# Designing a small protein binder for a PpiC domain-containing protein

The target is a PpiC domain-containing protein from Nitrospinota.

Target sequence: MASSRKVQIRHIVVAKEDVANLLKETIEAVSGEVPRVKMLMRLAEKYSLCKSKDEGGNLGWLDLNWEDFSPGSFSSPSQEYFTFDNHEFEAHLRAEGKRQALNKGVVYGPVETPQGRHIFMIAQENITHRL

Starting binder sequence: EEEEEEEEEEEEEEDEEEEEEFEEALKEAAKQLRLLIAAIEKMRGKLSPDTIKIVEDFLEEVMIIFAILRLEMMLRKRRRN

A model of the two together, with the target as the first chain:
């Protein structure tokens, strides 16, 4: 039985790594998966350099178990879910997903890209079992 | 010039002391709120679920506000340095 895991990613981008670390620690100090996401959304609205700050850091959905990057497969299902051009950040997420599980309730980062330092969480997930 | 420099240093020391006292007060308040939330959890089943939900949502919001205030103090310290 094959499965597909789609995750909604929320993030905060800041210029300095020490600021990113403080934001991460602030979110981690809050207990619980849902409260941490709420904290991240509020901090994104206040501090994030990304346009996604207006939606609480929402970058849309990504299929972490989608190993096939062929133009047909990738362009069909993934285009609807990943709505912001963060190619370097997306590549990081896909590489991490292949290397180790990414879990809800965990704050990840900082991740360095040309846009800055990213702190992120999985806000929601959908797991689909194919028959 | 040297006199201005000494006044700025004294103001920074007073600000740092006030900020540290504020942060400690927030930390202690957050500790007490966490204890209250835990106590409310132990009362789950003896109190109305709707009442518990309202109170828990409110207390969690207060905890988030305290965390944001503490973060702003920490960011202010980094800007001074």
């Amino acid at each position: 039985m094959a499965s597909s895991r789609k995750v909604q990613i929320r993030h905060i981008v800041v210029a300095k790594e020490d600021v990113a670390n403080l934001l991460k620690e602030t979110i981690e100090a809050v207990s619980g998966e849902v409260p941490r996401v709420k904290m991240l959304m509020r901090l994104a609205e206040k501090y994030s350099l990304c346009k996604s700050k207006d939606e609480g850091g929402n970058l849309g959905w990504l299929d972490l178990n989608w190993e096939d990057f062929s133009p047909g497969s990738f362009s069909s299902p993934s285009q609807e879910y990943f709505t912001f051009d963060n190619h370097e950040f997306e590549a990081h997420l896909r590489a991490e997903g292949k290397r180790q599980a990414l879990n809800k309730g965990v704050v990840y980062g900082p991740v360095e890209t040309p846009q800055g330092r990213h702190i992120f969480m999985i806000a929601q997930e959908n797991i689909t079992h194919r028959l | 010039e040297e006199e201005e420099e000494e006044e700025e240093e004294e103001e920074e020391e007073e600000d740092e002391e006030e900020e540290e006292e504020f942060e400690e007060a927030l930390k202690e308040a957050a500790k007490q709120l966490r204890l209250l939330i835990a106590a409310i959890e132990k009362m789950r089943g003896k109190l109305s679920p709707d009442t518990i939900k309202i109170v828990e949502d409110f207390l969690e919001e207060v905890m988030i506000i305290f965390a944001i205030l503490r973060l702003e103090m920490m960011l202010r310290k980094r800007r001074r340095n």

All structures and binding outcomes described here are computational predictions, and none has been measured.

1. The first mutant makes four swaps in the binder's second helix: glutamate 60 to proline, alanine 67 to tyrosine, glutamate 72 to arginine and arginine 78 to lysine. The modelled interface deteriorates. Neither this mutant nor the starting design settles into a reliable position on the target, so there are no contacts to explain the difference. The starting design remains the baseline, the best design so far, from which the next mutant is made.

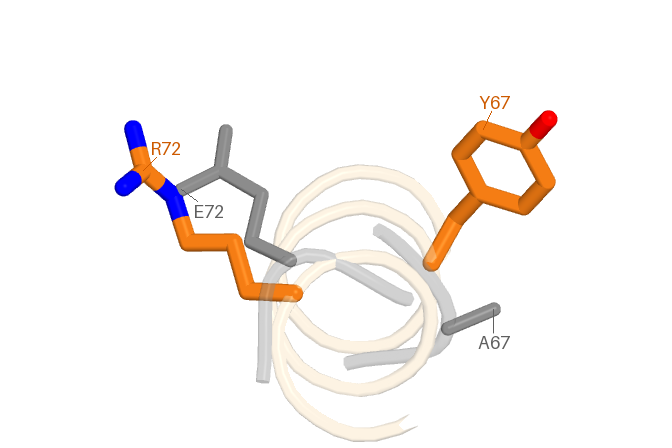
Alanine 67 to tyrosine and glutamate 72 to arginine, with the old binder laid onto the new pose, old side chains in gray and new ones in orange; target residues, blue in these close-ups, are too distant to appear. Dashes in these pictures mark polar contacts in a single prediction; a bond that most other predictions lack is treated as absent in the text.

2. Four swaps are made in the same helix: glutamate 61 to aspartate, isoleucine 65 to leucine, leucine 71 to lysine and glutamate 72 to glutamine. The result is a poorer modelled interface. The swaps at 61 and 65 are conservative, while the others put a charge in place of a hydrocarbon side chain and neutralize an acid. With the binder's placement still uncertain, the loss cannot be traced to any contact, and the baseline stands.

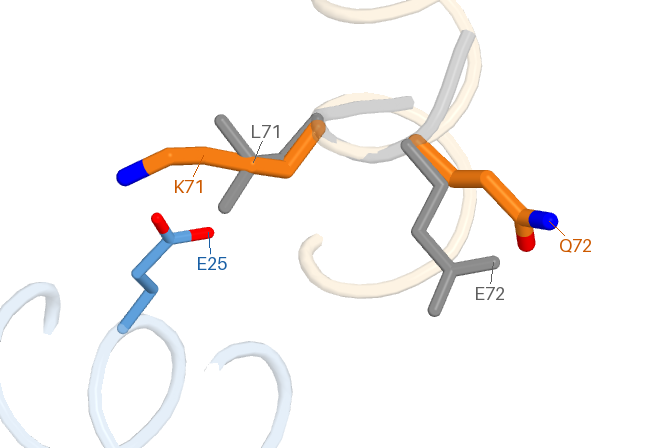
Leucine 71 to lysine and glutamate 72 to glutamine, with target Glu25 drawn and the old binder laid onto the new pose.

3. A single swap in the second helix changes methionine 74 to isoleucine. The modelled interface improves greatly. The binder now has a well-defined position, with Ile74 resting against target Leu22 and the second helix lying along a helical face of the target. Isoleucine is branched and less flexible than methionine, so it may offer the leucine a firmer hydrophobic surface. The gain belongs to this swap alone, although one local contact may not explain all of it. This mutant becomes the baseline.

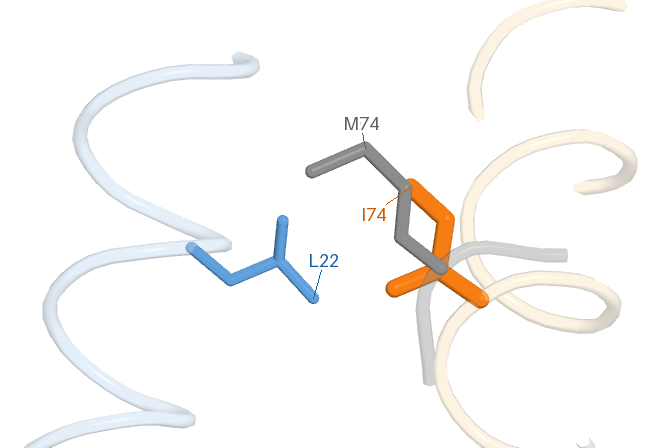
Methionine 74 to isoleucine, beside target Leu22.

4. The next mutant changes alanine 67 to leucine, glutamate 72 to aspartate, leucine 75 to isoleucine and arginine 78 to valine. The modelled interface deteriorates sharply, and the binder no longer docks reliably. In the baseline, Ala67 sits against target Met39, Glu72 forms a salt bridge with target Lys46, and Leu75 touches target Leu22 and Tyr47. The binder's Arg78 both pairs with the charge of target Asp18 and hydrogen-bonds to its backbone. Valine can do neither, aspartate has less reach than glutamate, and leucine needs more room than alanine. Any of these could contribute, and none of the swaps is kept.

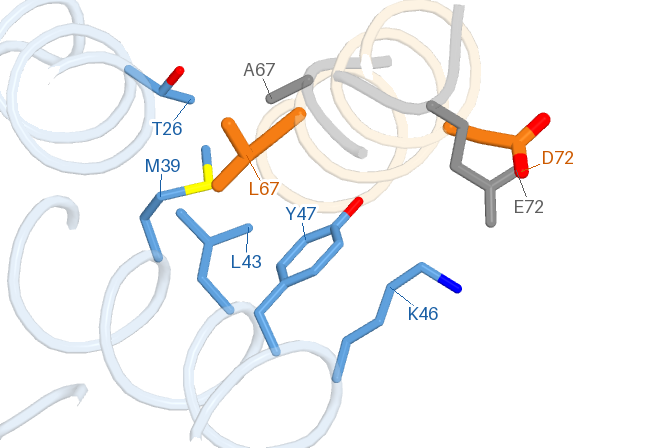
Alanine 67 to leucine and glutamate 72 to aspartate, with the mutant laid onto the earlier pose beside target Thr26, Met39, Leu43, Lys46 and Tyr47.

5. Glutamate 60 to glutamine, isoleucine 64 to valine, isoleucine 68 to threonine and arginine 78 to phenylalanine are combined. Again the modelled interface is much worse, with no dependable placement. The mutant gives up the charges that pair binder Glu60 with target Lys38 and binder Arg78 with target Asp18. It also trims Ile64, which lies against target Met39 and Arg42, and puts a polar group where Ile68 meets target Lys46. Losing charge pairs and hydrophobic surface together is a plausible cause, though their shares are unknown. The baseline is retained.

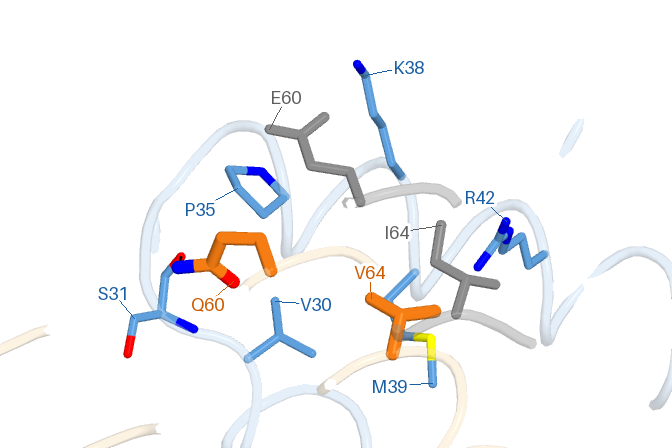
Isoleucine 64 to valine and glutamate 60 to glutamine, with target residues including Pro35, Lys38, Met39 and Arg42.

6. In the binder's first helix, lysine 46 is changed to valine. The modelled interface is essentially unchanged. This lysine, not to be confused with the target's own Lys46, makes no persistent contact with the target, and neither does the valine. A position that does not engage the target can evidently take quite different chemistry with little effect. The swap is not carried forward.

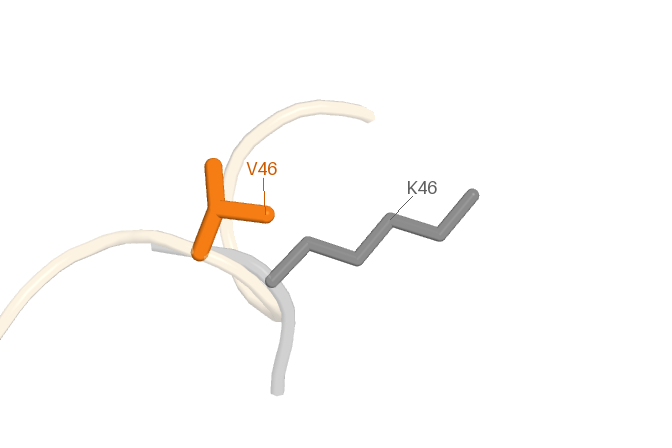
Lysine 46 to valine on the binder, with no target residue near enough to draw.

7. This mutant changes glutamate 60 to tyrosine, isoleucine 64 to phenylalanine, isoleucine 68 to phenylalanine and glutamate 72 to leucine. A large deterioration of the modelled interface follows, and the binder's position becomes uncertain. Replacing the glutamates removes the salt bridges to target Lys38 and Lys46. Meanwhile, aromatic rings arrive on successive turns of the helix, where the isoleucines had fitted against target Met39, Arg42 and Lys46. The combined bulk may be more than this surface can hold, but no single ring can be blamed. The baseline stays.

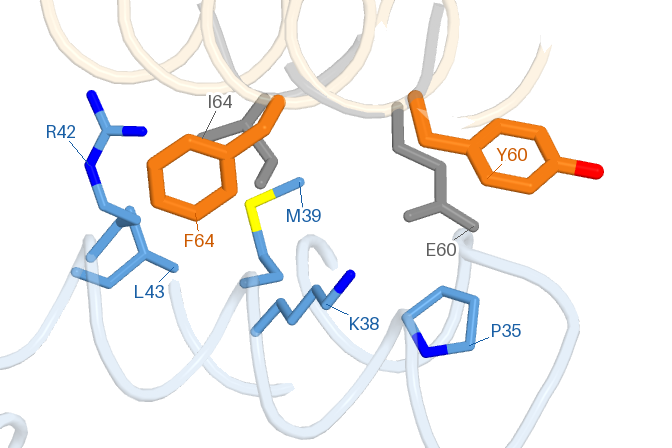
Isoleucine 64 to phenylalanine and glutamate 60 to tyrosine, with the mutant laid onto the earlier pose beside target Pro35, Lys38, Met39, Arg42 and Leu43.

8. Isoleucine 64 to phenylalanine is paired with leucine 71 to valine and asparagine 81 to glutamine. The modelled interface holds about level. Phe64 keeps the contacts with target Met39 and Arg42 and extends to Lys38, so a ring can be accommodated here. Val71 still meets target Leu22, Leu23, Thr26 and Tyr47 but falls short of Leu43, and the binder's Leu75 loses touch with target Tyr47. Residue 81, at the end of the chain, stays clear of the target in both forms. The gains and losses may simply cancel, and the baseline is not replaced.

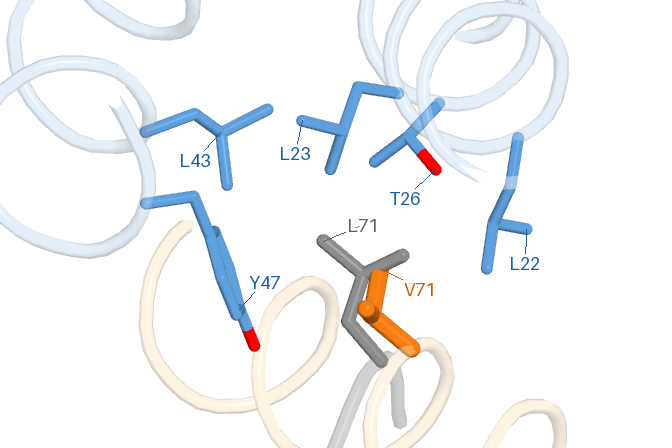
Leucine 71 to valine, among target Leu22, Leu23, Thr26, Leu43 and Tyr47.

9. The swaps here are glutamate 60 to histidine, isoleucine 64 to phenylalanine, isoleucine 68 to valine and arginine 78 to histidine. The modelled interface improves, and the binder shifts on the target. His60 gives up the salt bridge to target Lys38 and lays its ring against Val30 and Pro35. Phe64 adds target Leu43 to Met39 and Arg42, while the smaller Val68 still reaches target Lys46. His78 trades arginine's salt bridge and backbone bond with target Asp18 for a hydrogen bond to that residue and a contact with Lys16. With the shift, binder Arg34 meets target Ala29, and binder Met63 and Ala67 meet Thr26. In exchange, Ala67, Leu71 and Leu75 part from target Met39, Leu43 and Leu22, respectively. The new arrangement seems to fit well enough to outweigh the lost charge pairs, and all four swaps enter the baseline as a set.

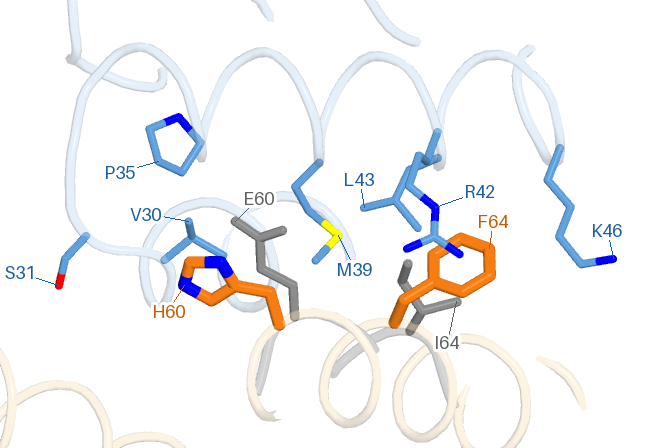
Isoleucine 64 to phenylalanine and glutamate 60 to histidine, with the old binder laid onto the new pose and target residues including Val30, Pro35, Met39, Arg42 and Leu43.

10. Four aromatic residues are introduced: glutamate 61 to tyrosine, methionine 63 to tyrosine, alanine 67 to phenylalanine and valine 68 to tyrosine. The modelled interface worsens. Some local contacts grow: Tyr63 keeps target Thr26 and Ala29 and adds a hydrogen bond to Glu25, and Phe67 spreads from target Thr26 to Leu22, Leu23, Leu43 and Tyr47. Binder Ile74 also gains target Asp18. However, Tyr61 and Tyr68 hold no lasting contact, so their predecessors' links to target Arg42 and Lys46 vanish. The binder's His60 also loses target Val30, and Phe64 loses Arg42 and Leu43. A large ring at 67 may prop the helix away from those partners, which would show how one residue can gain contacts at its neighbors' expense. The mutant is set aside.

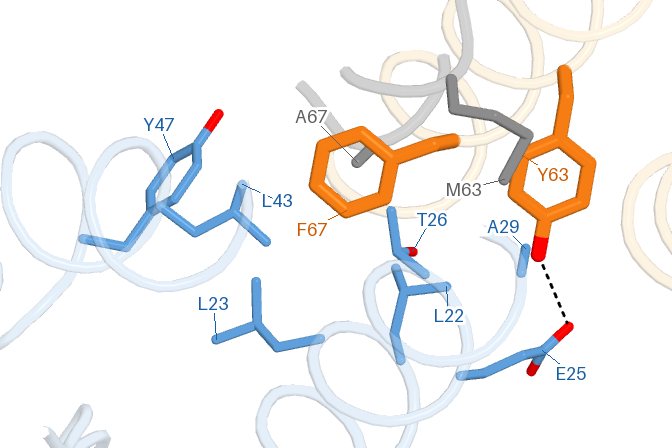
Alanine 67 to phenylalanine and methionine 63 to tyrosine, with target Leu22, Leu23, Glu25, Thr26, Ala29, Leu43 and Tyr47.

11. Isoleucine 37 to phenylalanine, in the first helix, accompanies glutamate 61 to aspartate and arginine 70 to tyrosine. This combination weakens the modelled interface. Ile37 only grazes target Ala29 and Ser31, and Phe37 keeps no regular contact. Asp61 preserves the salt bridge to target Arg42. Tyr70 lies against target Leu22 as the arginine does, but cannot supply its charge pair with Glu25. Nearby, binder Arg34 leaves target Ala29, and binder Met63 moves from Thr26 to Val30. The missing positive charge at 70 may matter, but it is not tested alone. The baseline is kept.

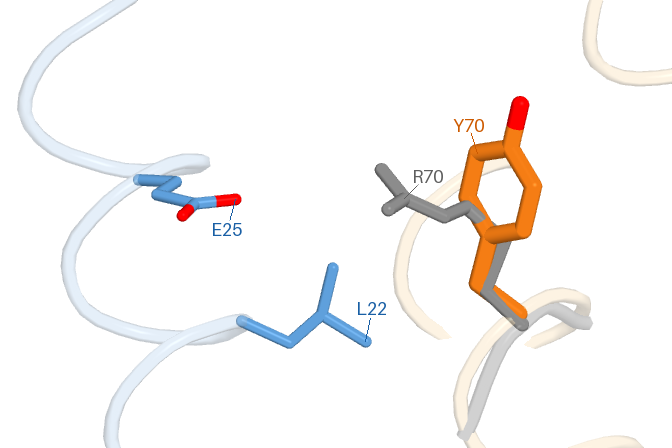
Arginine 70 to tyrosine, beside target Leu22 and Glu25.

12. On its own, arginine 44 is changed to proline in the first helix. The modelled interface deteriorates. Arg44 has only a marginal contact with target Ser31, which Pro44 lacks, and binder Met63 exchanges target Thr26 for Val30. These small differences explain little. Proline cannot donate a backbone hydrogen bond, so it may disturb the helix at this point and alter how the binder presents its surface. Arg44 remains in the baseline.

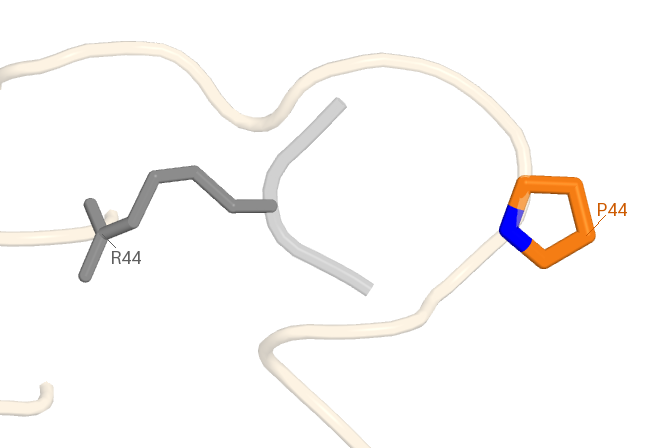
Arginine 44 to proline, with the old binder laid onto the new pose and no target residue close enough to show.

13. The next mutant carries histidine 60 to leucine, leucine 71 to arginine and leucine 75 to methionine. Its modelled interface is far poorer, and a reliable docking position is lost. In the baseline, Leu71 sits among target Val19, Leu22, Leu23 and Tyr47, a hydrophobic patch where burying arginine's charge should be costly. That is the likeliest cause. However, the mutant also removes the histidine ring from target Val30 and Pro35 and replaces Leu75, which just brushes target Val19. All three swaps are dropped.

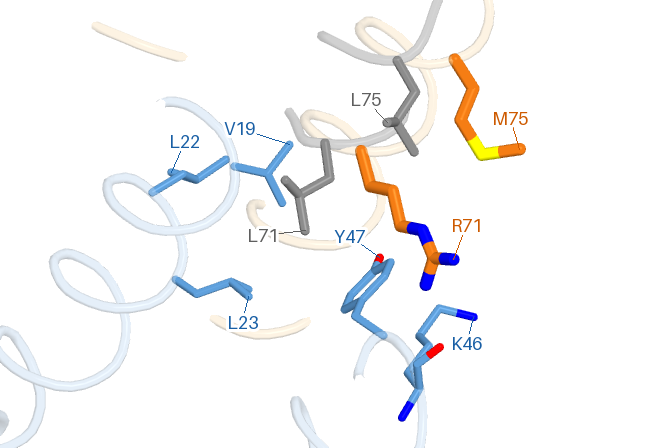
Leucine 71 to arginine and leucine 75 to methionine, with the mutant laid onto the earlier pose beside target Val19, Leu22, Leu23, Lys46 and Tyr47.

14. Aspartate 50 to alanine is tested singly in the second helix. The modelled interface shows no appreciable change. Neither side chain engages the target in a sustained way, so removing the charge neither breaks nor creates an interaction there. The baseline keeps Asp50.

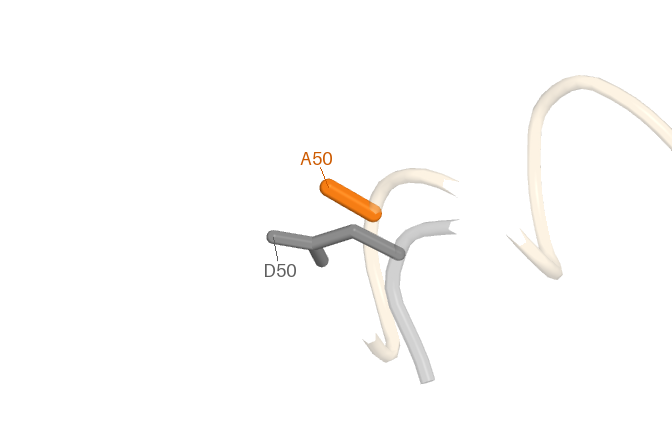
Aspartate 50 to alanine, with no target residue within drawing range.

15. Phenylalanine 64 to methionine, leucine 71 to histidine and isoleucine 74 to phenylalanine are made together. The modelled interface deteriorates severely, leaving the binder without a trustworthy placement. Methionine replaces the rigid ring lying against target Met39, Arg42 and Leu43, and histidine brings polar atoms to the patch formed by target Val19, Leu22, Leu23 and Tyr47. Ile74 only skims target Asp18, Val19 and Leu22 in this baseline, but mutant 3 shows how sensitive that position is, and a phenyl ring may not fit. Each swap is a plausible contributor, and none is retained.

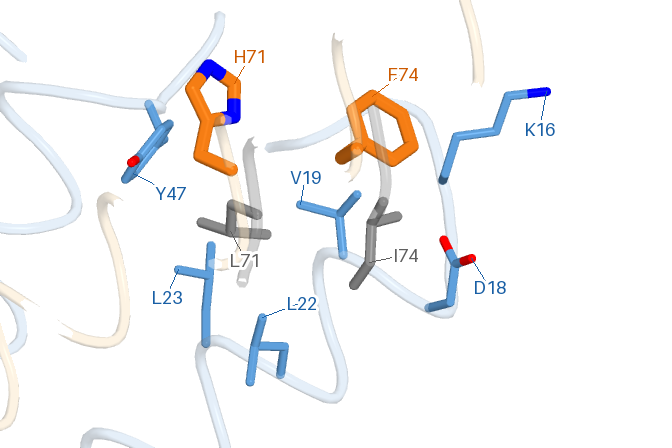
Leucine 71 to histidine and isoleucine 74 to phenylalanine, with the mutant laid onto the earlier pose beside target residues including Asp18, Val19, Leu22, Leu23 and Tyr47.

16. This mutant changes glutamate 10 to isoleucine, glutamate 61 to proline and leucine 71 to valine. The modelled interface improves. Residue 10 does not engage the target before or after. Pro61 merely grazes target Arg42, where the glutamate had a salt bridge, and Val71 keeps target Val19 and Tyr47 while releasing Leu22 and Leu23. Elsewhere, binder Glu41 gains a hydrogen bond to target Ser31, Ile74 settles against Asp18, and Met63 moves from Thr26 to Val30. Binder Arg34 loses target Ala29, and Arg70 loses its salt bridge to Glu25. The contacts do not readily explain the gain. A smaller side chain at 71 or a proline-induced bend may let the helices sit better, although Val71 brings no net benefit in mutant 8. The three swaps join the baseline together.

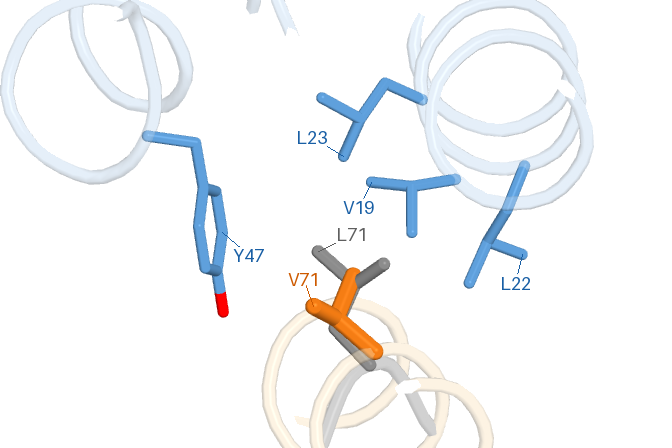
Leucine 71 to valine, with target Val19, Leu22, Leu23 and Tyr47.

17. Glutamate 41 to leucine, histidine 60 to serine and phenylalanine 64 to methionine are combined. The modelled interface suffers a large decline. Leu41 touches target Ser31, but its side chain cannot hydrogen-bond to it. The small Ser60 abandons target Val30 and Pro35 and only brushes Met39, while Met64 keeps target Leu43 but loses Met39 and Arg42. Binder Arg34 gains a salt bridge to target Glu25 and a contact with Ala29, which is evidently not enough to compensate. Removing both rings probably leaves this end of the interface underfilled, and the baseline stands.

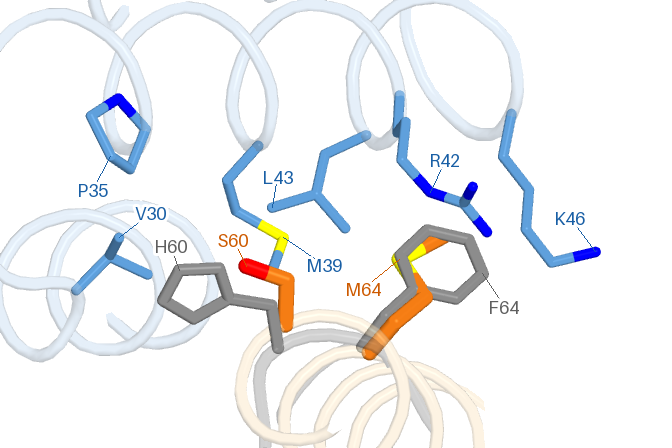
Phenylalanine 64 to methionine and histidine 60 to serine, with target Val30, Pro35, Met39, Arg42, Leu43 and Lys46.

The best design overall is mutant 16, which also carries the swaps from mutants 3 and 9. Its modelled interface is well defined and far better than that of the starting design.

Final binder sequence: EEEEEEEEEIEEEEDEEEEEEFEEALKEAAKQLRLLIAAIEKMRGKLSPDTIKIVEDFLHPVMFIFAVLRVEMILRKHRRN

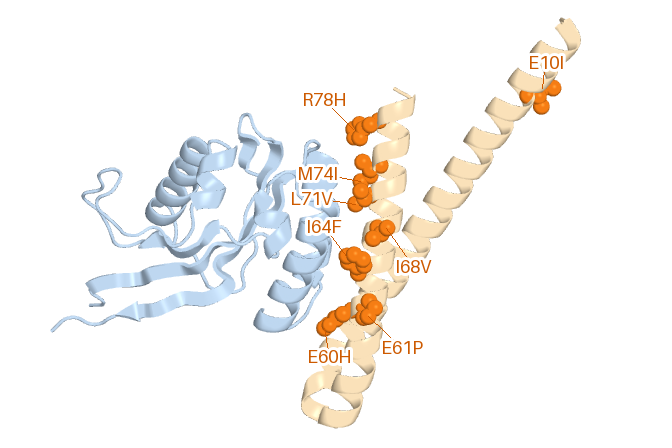
The whole final complex, with the target in pale blue, the binder in pale orange and the side chains that differ from the start as orange spheres.

For this target, the predictions favor a binder helix with compact hydrophobic side chains along its middle. Isoleucine at 74, against target Asp18, Val19 and Leu22, has the clearest support, since its benefit appears in a single swap. The other preferences are inferred from combinations. Position 71 suits valine or leucine, facing target Val19 and Tyr47. Alanine at 67 fits against target Thr26, and valine at 68 against target Lys46. Binder Met63 covers target Ala29 and Val30, and Arg70 rests on target Leu22.

Toward the ends of the interface, the predictions favor rings: histidine at 60 against target Val30 and Pro35, phenylalanine at 64 against Met39, Arg42 and Leu43, and histidine at 78 beside Lys16, hydrogen-bonded to Asp18. From the binder's first helix, polar Glu41 and Arg44 hydrogen-bond to target Ser31.

The predictions argue against proline at 44 and, less directly, against charged or polar residues at 71, bulky side chains at 67, 68 and 74, and removing the rings at 60 and 64. Binder positions 46 and 50 offer little in the swaps tested. Both later improvements give up salt bridges, so the overall fit of the helix appears to matter more here than any one charge pair.